# Side-chain replacements in a minibinder against FlgB

The target was FlgB from Rhodospirillales, a rod protein of the flagellar basal body. Its binding site was mostly helical, with aromatic and aliphatic side chains bordered by polar and charged ones.

Target sequence: MQPGFLSFYGAVLNVAQDRQNLIANNIANADTPGFKAADVDFTASLAQQLESPGATPQAQYRADATVGLNGNDVDLDAERVEDAQNGEMMQGASTFLRQSTADLITALRPNPNGT

Starting minibinder, 75 residues: SEETRRLLAERAFLKQKVENKKGHRKFLFWLLRMFKERGAPEELIQAVKNMLAFNKRAIKVARRKIRRVEAKLAA

The two are predicted to dock like this:
């Protein structure tokens, strides 16, 4: 049994949840004048989270975003793609965190039908 | 017999464990590809590779246990 899966997937879920909040805020403000979309460097934040649990992901300005006439740089189609990918990651991490926990519990138990 | 019922339950449990680990392997490959595409730090890429290696060994161990159970059922 490798308990590192629990720490790894816990960190994945933490960073992905913070990222989901930023994506939702970007989508909610797709028509807000002057709004600048924020994102999280997922892999840098994940590495930081594994070294220091509880660290806050750092929001970043989008380097290549096209700015609309009202100063808004939200690309709604891109945000929806990122939202879907982030959702897939959260679902997978949650599923396999549960399986890793179940494997640990099973490894600690004696034979379920025997001694 | 009670022994036969116990062996059948153990085989079913082990087969499900292998299927779960195969699903986990697919997710780990997806994660590895995504990390590489995003330029993840090398230590994260290596962590996923280590998890894949552990997963591969765990599948081998579970399959060996299945073969032992099936041999007992055939006797």
């Amino acid at each position: 049994m490798q308990p590192g899966f629990l720490s790894f997937y816990g960190a994945v879920l933490n960073v992905a949840q913070d990222r989901q909040n930023l994506i939702a805020n970007n989508i909610a403000n797709a028509d807000t004048p002057g709004f600048k979309a924020a994102d999280v460097d997922f892999t840098a934040s994940l590495a930081q989270q594994l070294e220091s649990p509880g660290a806050t992901p750092q929001a970043q300005y989008r380097a290549d975003a096209t700015v609309g006439l009202n100063g808004n740089d939200v690309d709604l189609d891109a945000e929806r793609v990122e939202d879907a990918q982030n959702g897939e990651m959260m679902q997978g991490a949650s599923t396999f965190l549960r399986q890793s926990t179940a494997d640990l519990i099973t490894a600690l138990r004696p034979n379920p039908n025997g001694t | 017999s009670e022994e036969t019922r116990r062996l059948l339950a153990e085989r079913a449990f082990l087969k499900q464990k292998v299927e779960n680990k195969k699903g986990h392997r697919k997710f780990l490959f997806w994660l590895l590809r995504m990390f590489k595409e995003r330029g993840a730090p090398e230590e994260l890429i290596q962590a996923v590779k280590n998890m894949l290696a552990f997963n591969k060994r765990a599948i081998k161990v579970a399959r060996r246990k299945i073969r032992r159970v099936e041999a007992k059922l055939a006797a």

All structures and binding effects described here were predicted by a model, and none is an experimental finding.

The binder met FlgB with two helices and their connecting loop. Its first helix ran from target Asp103 past Phe96, Tyr9 and Met89 to Thr43, while its second lay against target Phe5, Phe8, Leu46 and Ala47. Each candidate was built from and compared with the reference, the best design up to that point, initially the starting sequence.

## V48A and M51Q

With V48A and M51Q in the second helix, the modelled interface deteriorated sharply. Binder Val48 had only grazed target Phe8, but binder Met51 had rested against target Phe5, Phe8 and Tyr9. The candidate could not be placed reliably. A polar amide probably suited this aromatic patch poorly, although the two replacements were not separated.

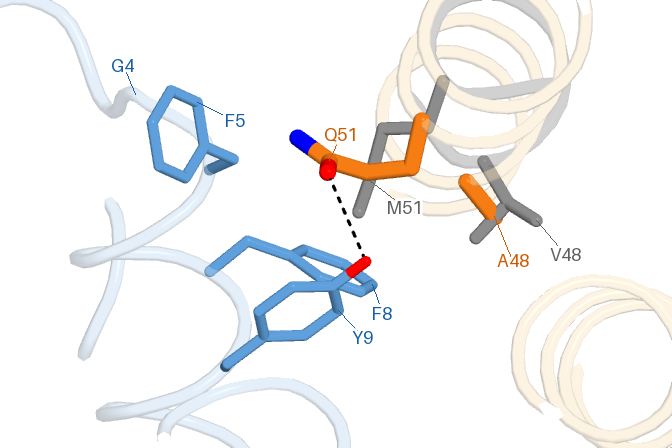
M51Q and V48A near target Phe5, Phe8 and Tyr9, with old side chains gray, new ones orange and target residues blue. Throughout, dashed lines are the polar contacts of just the one model drawn; only those that persist from model to model count as bonds in the text.

## R6Y and F35P

R6Y and F35P, both in the first helix, caused a large deterioration of the modelled interface. Binder Arg6 had made no lasting contact, whereas binder Phe35 had nestled among target Phe8, Phe42, Thr43 and Leu46. No dependable binding geometry emerged. Proline removes the ring and disrupts helical hydrogen bonding, making it the likelier cause.

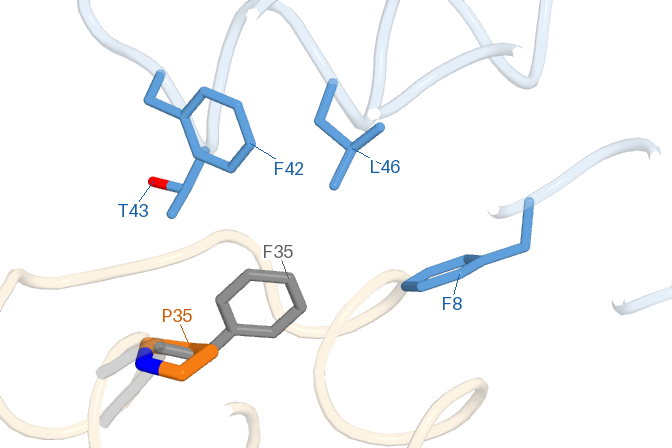
F35P overlaid on the earlier design's pose, beside target Phe8, Phe42, Thr43 and Leu46.

## E43Y

The modelled interface deteriorated with E43Y, early in the second helix. Binder Glu43 had lacked a consistent partner. The tyrosine lay against target Ala47 and Glu51, hydrogen-bonding to the backbone of the former and to the latter. Elsewhere, binder Lys21 lost its salt bridge to target Asp103, which may have outweighed those additions.

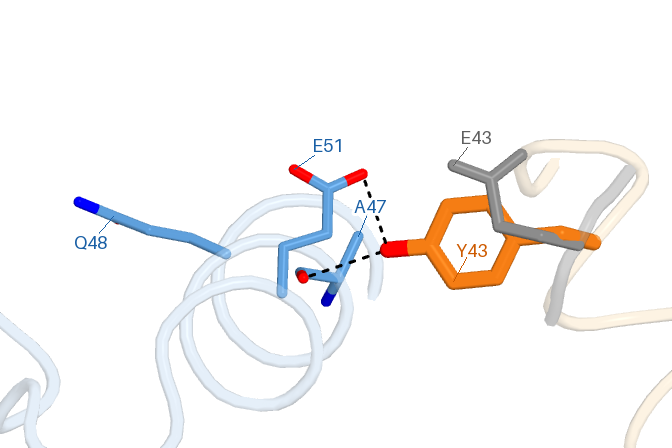
E43Y with target Ala47, Gln48 and Glu51.

## F27Y and M34Y

Introducing F27Y and M34Y into the first helix improved the modelled interface. Binder Phe27 had sat against target Tyr9, Gly92, Ala93 and Phe96. Tyrosine kept most of that packing and added hydrogen bonds to the backbone of target Met89 and Ala93. Binder Tyr34 covered target Phe42 and Met89, as the methionine had. Binder Leu31 also reached target Met89, while binder Phe35 lost target Phe42.

A ring with a hydroxyl plausibly suited a nonpolar surface with accessible backbone, but the gain belonged to the pair. This candidate became the reference.

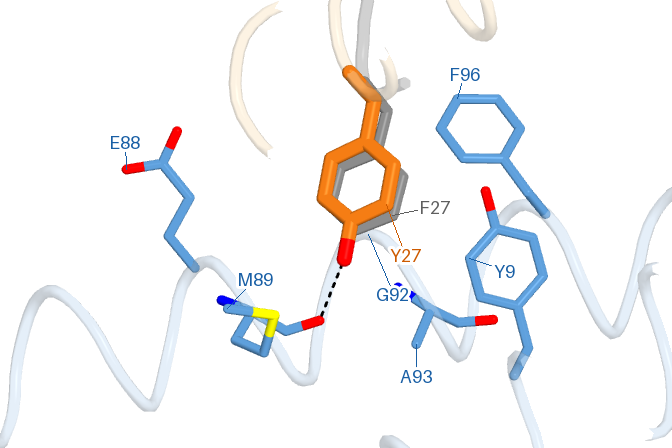
F27Y among target Tyr9, Met89, Gly92, Ala93 and Phe96.

## N20M and W30M

The first-helix pair N20M and W30M made the modelled interface deteriorate. Binder Asn20 had brushed target Phe96 and Gln99, and methionine settled against the latter. Binder Trp30 had spanned target Glu88 and Met89, but its successor reached only Met89, perhaps for lack of a broad ring. The salt bridge from binder Arg38 to target Glu82 disappeared, as did the contact between binder Pro41 and target Thr43.

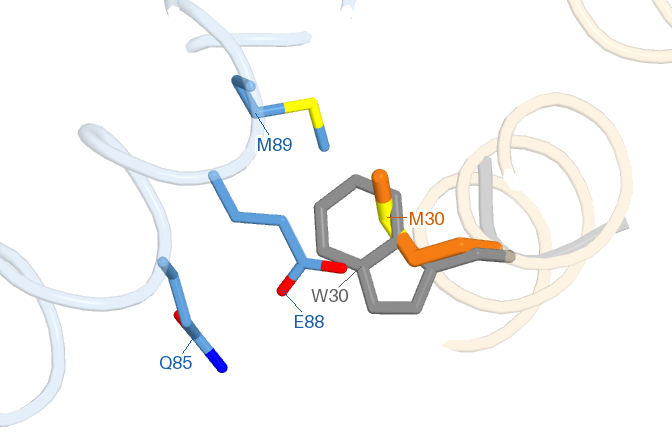
W30M beside target Gln85, Glu88 and Met89.

## L31E and R38N

A steep deterioration of the modelled interface followed L31E and R38N in the first helix. Binder Leu31 had touched target Phe8 and Met89. Binder Arg38, despite lying near the like-charged target Arg19, had formed a salt bridge with target Glu82 and a hydrogen bond with target Gln85. The candidate had no trustworthy placement. Either a carboxylate among nonpolar groups or the loss of arginine's reach and charge could have been responsible.

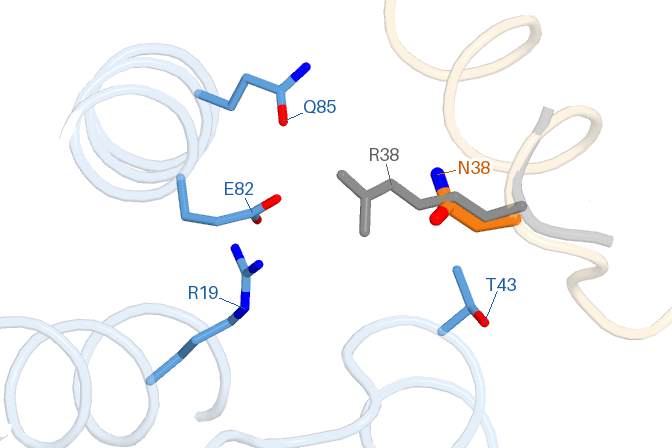
R38N superimposed on the earlier design's pose, with target Arg19, Thr43, Glu82 and Gln85.

## W30N

W30N alone, in the first helix, made the modelled interface deteriorate severely. The binder's indole had covered target Glu88 and Met89, and with asparagine the complex could not be predicted with confidence. A short polar side chain presumably could not replace that surface, consistent with the milder setback when methionine occupied this position.

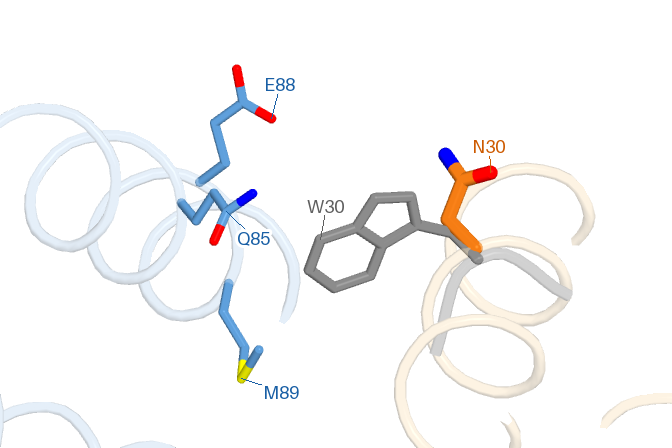
W30N near target Gln85, Glu88 and Met89.

## N20G and E43Y

When N20G in the first helix was combined with E43Y in the second, the modelled interface improved. Binder Gly20 hydrogen-bonded through its backbone to target Gln99, which asparagine had only skimmed. Binder Tyr43 turned glutamate's marginal contact with target Ala47 into packing and a backbone hydrogen bond. Binder Arg38 no longer lay close to target Arg19, and binder Pro41 left target Thr43.

Glycine may have allowed a closer approach. However, E43Y had earlier been unfavorable in a different background, and N20G was never tested alone, so neither could take the credit. Both were carried into the new reference.

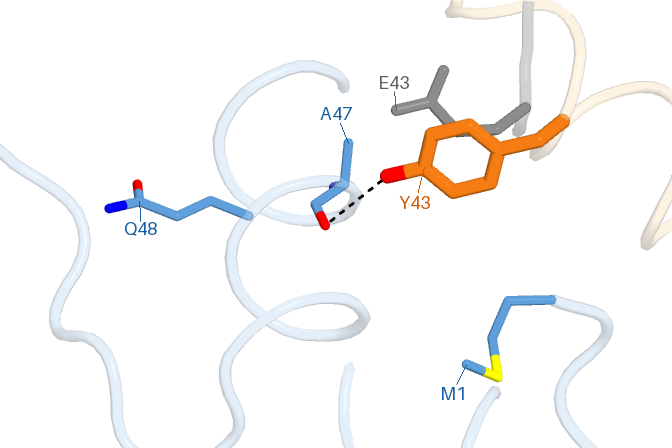
E43Y alongside target Met1, Ala47 and Gln48.

## Y27W and L44T

The modelled interface deteriorated greatly under Y27W and L44T. In the first helix, binder Tyr27 had fitted against target Tyr9, Gly92, Ala93 and Phe96 while bonding to the target backbone. In the second, binder Leu44 had met target Leu46 and Ala47. No reliable arrangement was found. Tryptophan may have been too bulky for its slot, or threonine too short and polar for its patch.

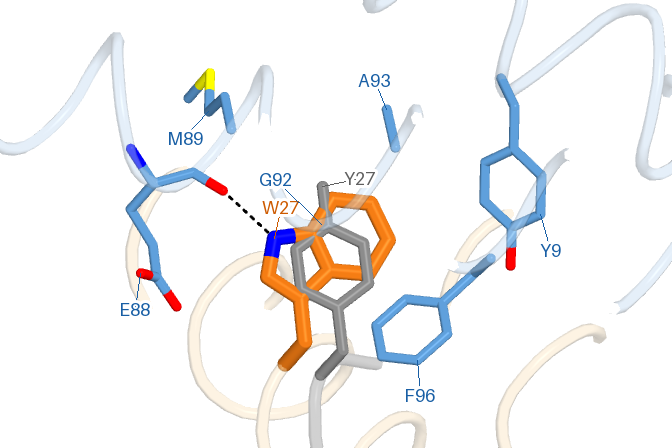
Y27W with target Tyr9, Met89, Gly92, Ala93 and Phe96.

## M51S and F54L

M51S and F54L in the second helix led to a major deterioration of the modelled interface. Binder Met51 had contacted target Phe5 and Phe8, with binder Phe54 also against Phe5. The candidate's position was left uncertain. Both side chains became smaller, which probably withdrew nonpolar cover from the target's rings.

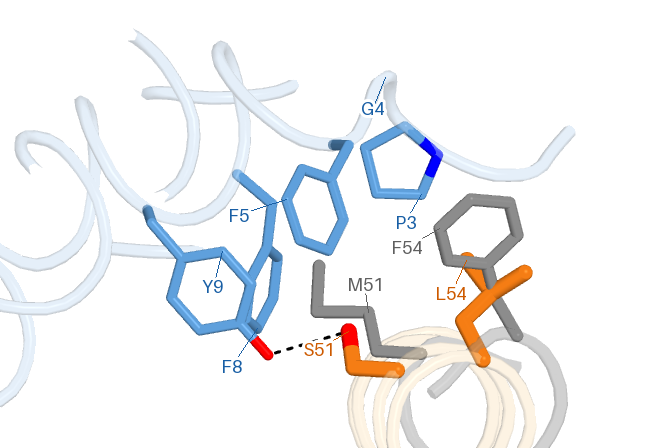
M51S and F54L near target Phe5, Phe8 and Tyr9.

## Y34L

With Y34L in the first helix, the modelled interface deteriorated. Binder Tyr34 had lain across target Phe42 and Met89, whereas leucine touched target Gln85 instead. Binder Phe35 regained target Phe42, but binder Tyr27 lost packing with target Ala93, binder Leu31 lost target Met89, and binder Arg38 was again near target Arg19. Leucine seemed to lack the reach that both methionine and tyrosine had offered.

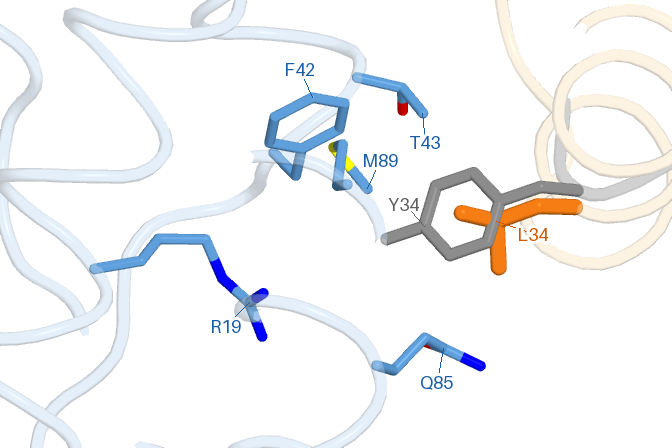
Y34L among target Arg19, Phe42, Gln85 and Met89.

## N50Q and M51W

The neighboring second-helix replacements N50Q and M51W made the modelled interface deteriorate heavily. Binder position 50 only grazed target Gln2, before and after. Binder Trp51 kept methionine's contacts with target Phe5 and Phe8 and added target Pro3. Binder Leu44 gained target Phe8 but lost target Ala47, binder Phe54 lost target Phe5, and binder Tyr27 lost packing with target Ala93. The rigid indole may have displaced its neighbors, though the contacts did not fully explain so large a decline.

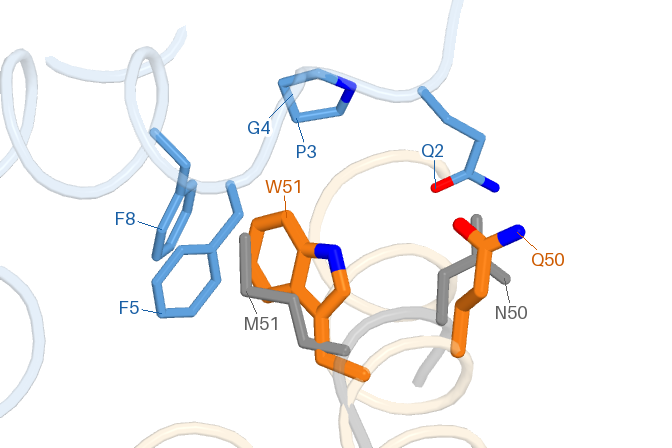
M51W and N50Q beside target Gln2, Pro3, Phe5 and Phe8.

## L44I and Q46M

L44I and Q46M in the second helix left the modelled interface essentially unchanged. Binder Ile44 retained target Leu46 and Ala47 and added target Leu50. Binder Met46 leaned on target Gln2, which glutamine had scarcely reached. Binder Phe35, Val48 and Met51 gained contacts, while binder His24, Leu31 and Ala40 lost some. These shifts apparently balanced out, and the reference was kept.

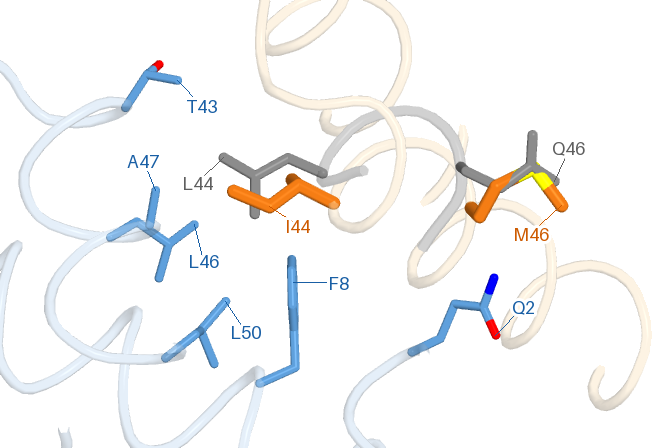
L44I and Q46M with target Gln2, Leu46, Ala47 and Leu50.

## W30V and M51W

Pairing W30V in the first helix with M51W in the second produced a severe deterioration of the modelled interface. Binder Trp30 had covered target Glu88 and Met89, and binder Met51 had met target Phe5 and Phe8. The model could not settle on a complex. Both positions had already featured in setbacks, so lost surface at one and excess bulk at the other were each plausible causes.

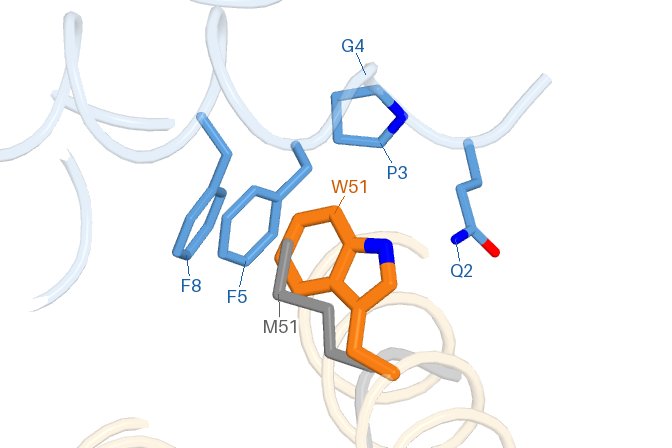
M51W near target Pro3, Phe5 and Phe8.

## F35Q

The modelled interface deteriorated drastically with F35Q in the first helix. Binder Phe35 had filled the space between target Phe8, Thr43 and Leu46, and the glutamine candidate had no credible placement. Because glutamine is comfortable in helices, the result pointed to a need for nonpolar bulk here.

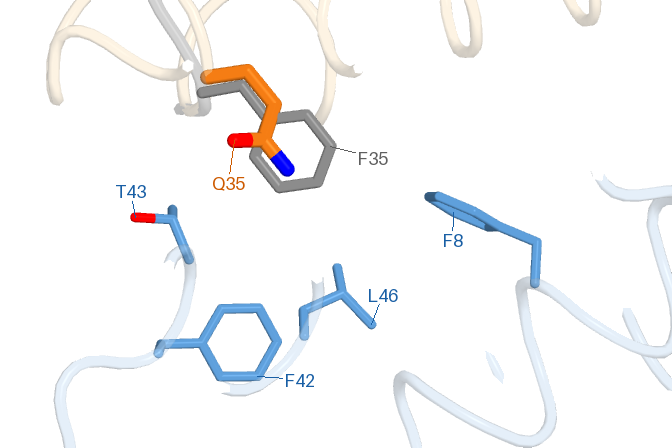
F35Q laid over the earlier design's pose, with target Phe8, Phe42, Thr43 and Leu46.

## Y27Q

Y27Q, in the first helix, brought a large deterioration of the modelled interface. Binder Tyr27 had combined ring contacts to target Tyr9, Gly92, Ala93 and Phe96 with hydrogen bonds to the backbone of target Met89 and Ala93. Without it, the binding mode was unresolved. Glutamine can also hydrogen-bond, so the flat ring shared by phenylalanine and tyrosine was probably the main loss.

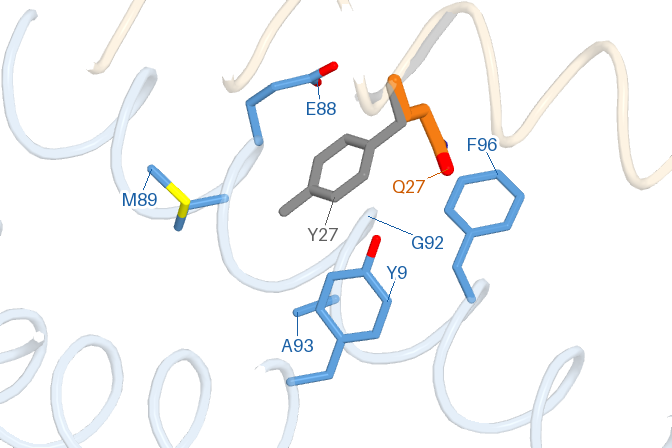
Y27Q overlaid on the earlier design's pose, among target Tyr9, Met89, Gly92, Ala93 and Phe96.

## Y34F and F35V

After Y34F and F35V in the first helix, the modelled interface deteriorated sharply. Binder Tyr34 had rested on target Phe42 and Met89, and binder Phe35 on target Phe8, Thr43 and Leu46. No convincing complex resulted. Y34F removed only a hydroxyl, so the smaller valine was the stronger suspect, in line with the other replacements at binder position 35.

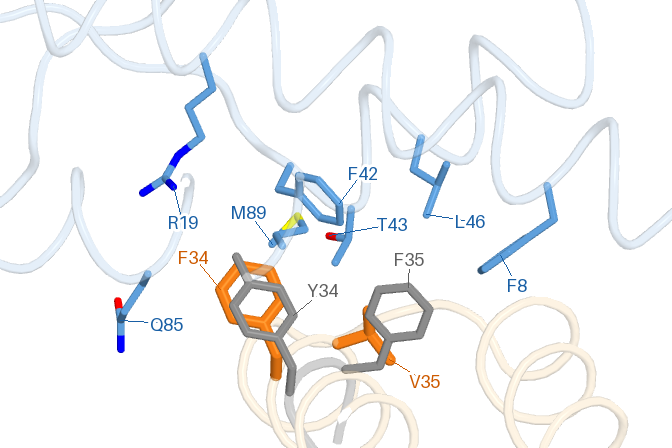
Y34F and F35V with target Phe8, Phe42, Thr43, Leu46 and Met89.

## H24F

H24F in the first helix made the modelled interface deteriorate greatly. Binder His24 had sat among target Phe5, Tyr9 and Phe96 and hydrogen-bonded to Tyr9. The phenylalanine candidate could not be positioned with any assurance. Despite the aromatic surroundings, this site appeared to need histidine's polar nitrogen, its smaller size, or both.

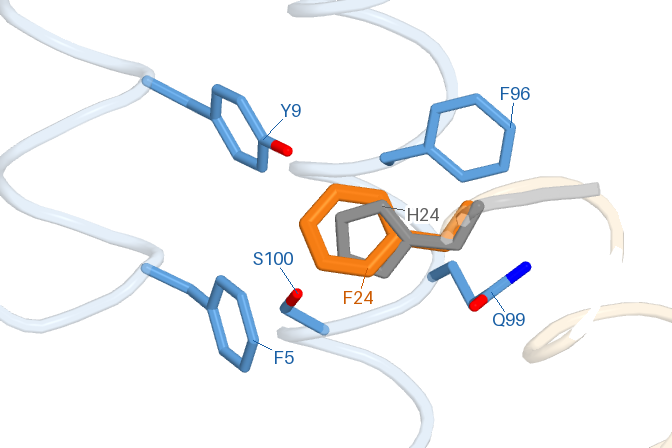
H24F superimposed on the earlier design's pose, beside target Phe5, Tyr9 and Phe96.

## P41S

The modelled interface improved with P41S in the connecting loop. Proline and serine alike made only glancing contact with target Ala47, so local contacts did not explain the gain. Elsewhere, binder Tyr34 acquired a hydrogen bond to target Arg19, while binder His24 and Phe54 lost contact with target Phe5. A more flexible loop may have let the helices settle differently. This candidate became the reference.

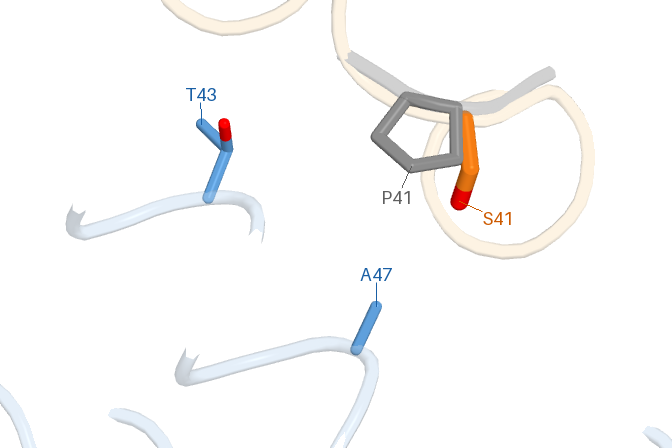
P41S near target Thr43 and Ala47.

## The final design

The best design overall carried N20G, F27Y, M34Y, P41S and E43Y. Its modelled interface was confidently predicted and greatly improved over the start.

Final sequence: SEETRRLLAERAFLKQKVEGKKGHRKYLFWLLRYFKERGASEYLIQAVKNMLAFNKRAIKVARRKIRRVEAKLAA

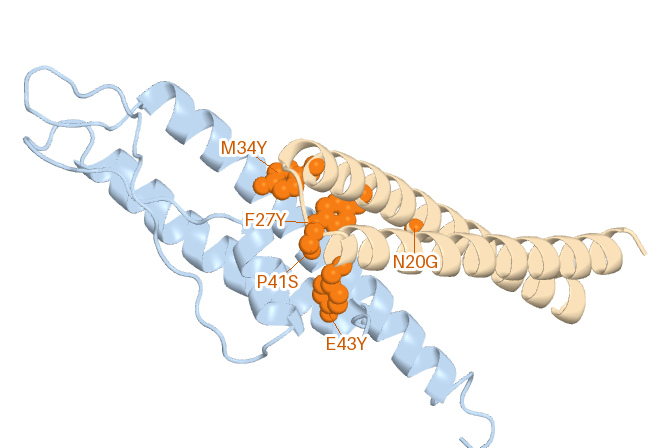
The whole final complex, with the target pale blue, the binder pale orange and side chains that differ from the start shown as orange spheres.

## What the predictions favor against FlgB

The predictions favored a ring-rich first helix, with the clearest evidence coming from single replacements. Binder position 24 preferred histidine, bonded to target Tyr9, over phenylalanine. Position 27 suited tyrosine, lying against target Gly92 and Phe96 and bonding to nearby backbone. Position 30 called for tryptophan over target Glu88 and Met89, position 34 for tyrosine reaching target Phe42, Met89 and Arg19, and position 35 for phenylalanine against target Phe8, Thr43 and Leu46.

Paired replacements gave less direct support for keeping binder Leu31 and Arg38, leucine or isoleucine at 44, and a flexible, nonpolar methionine at 51 against target Phe5 and Phe8. At the edges, the models favored binder Ser41 and the combination of Gly20 with Tyr43, and the final complex retained the salt bridge from binder Lys21 to target Asp103.

The predictions argued against small or polar substitutes for the large nonpolar anchors, proline within a helix, and tryptophan at binder positions 27 or 51, although the last two warnings rested on paired changes. New local contacts alone did not ensure better predicted binding.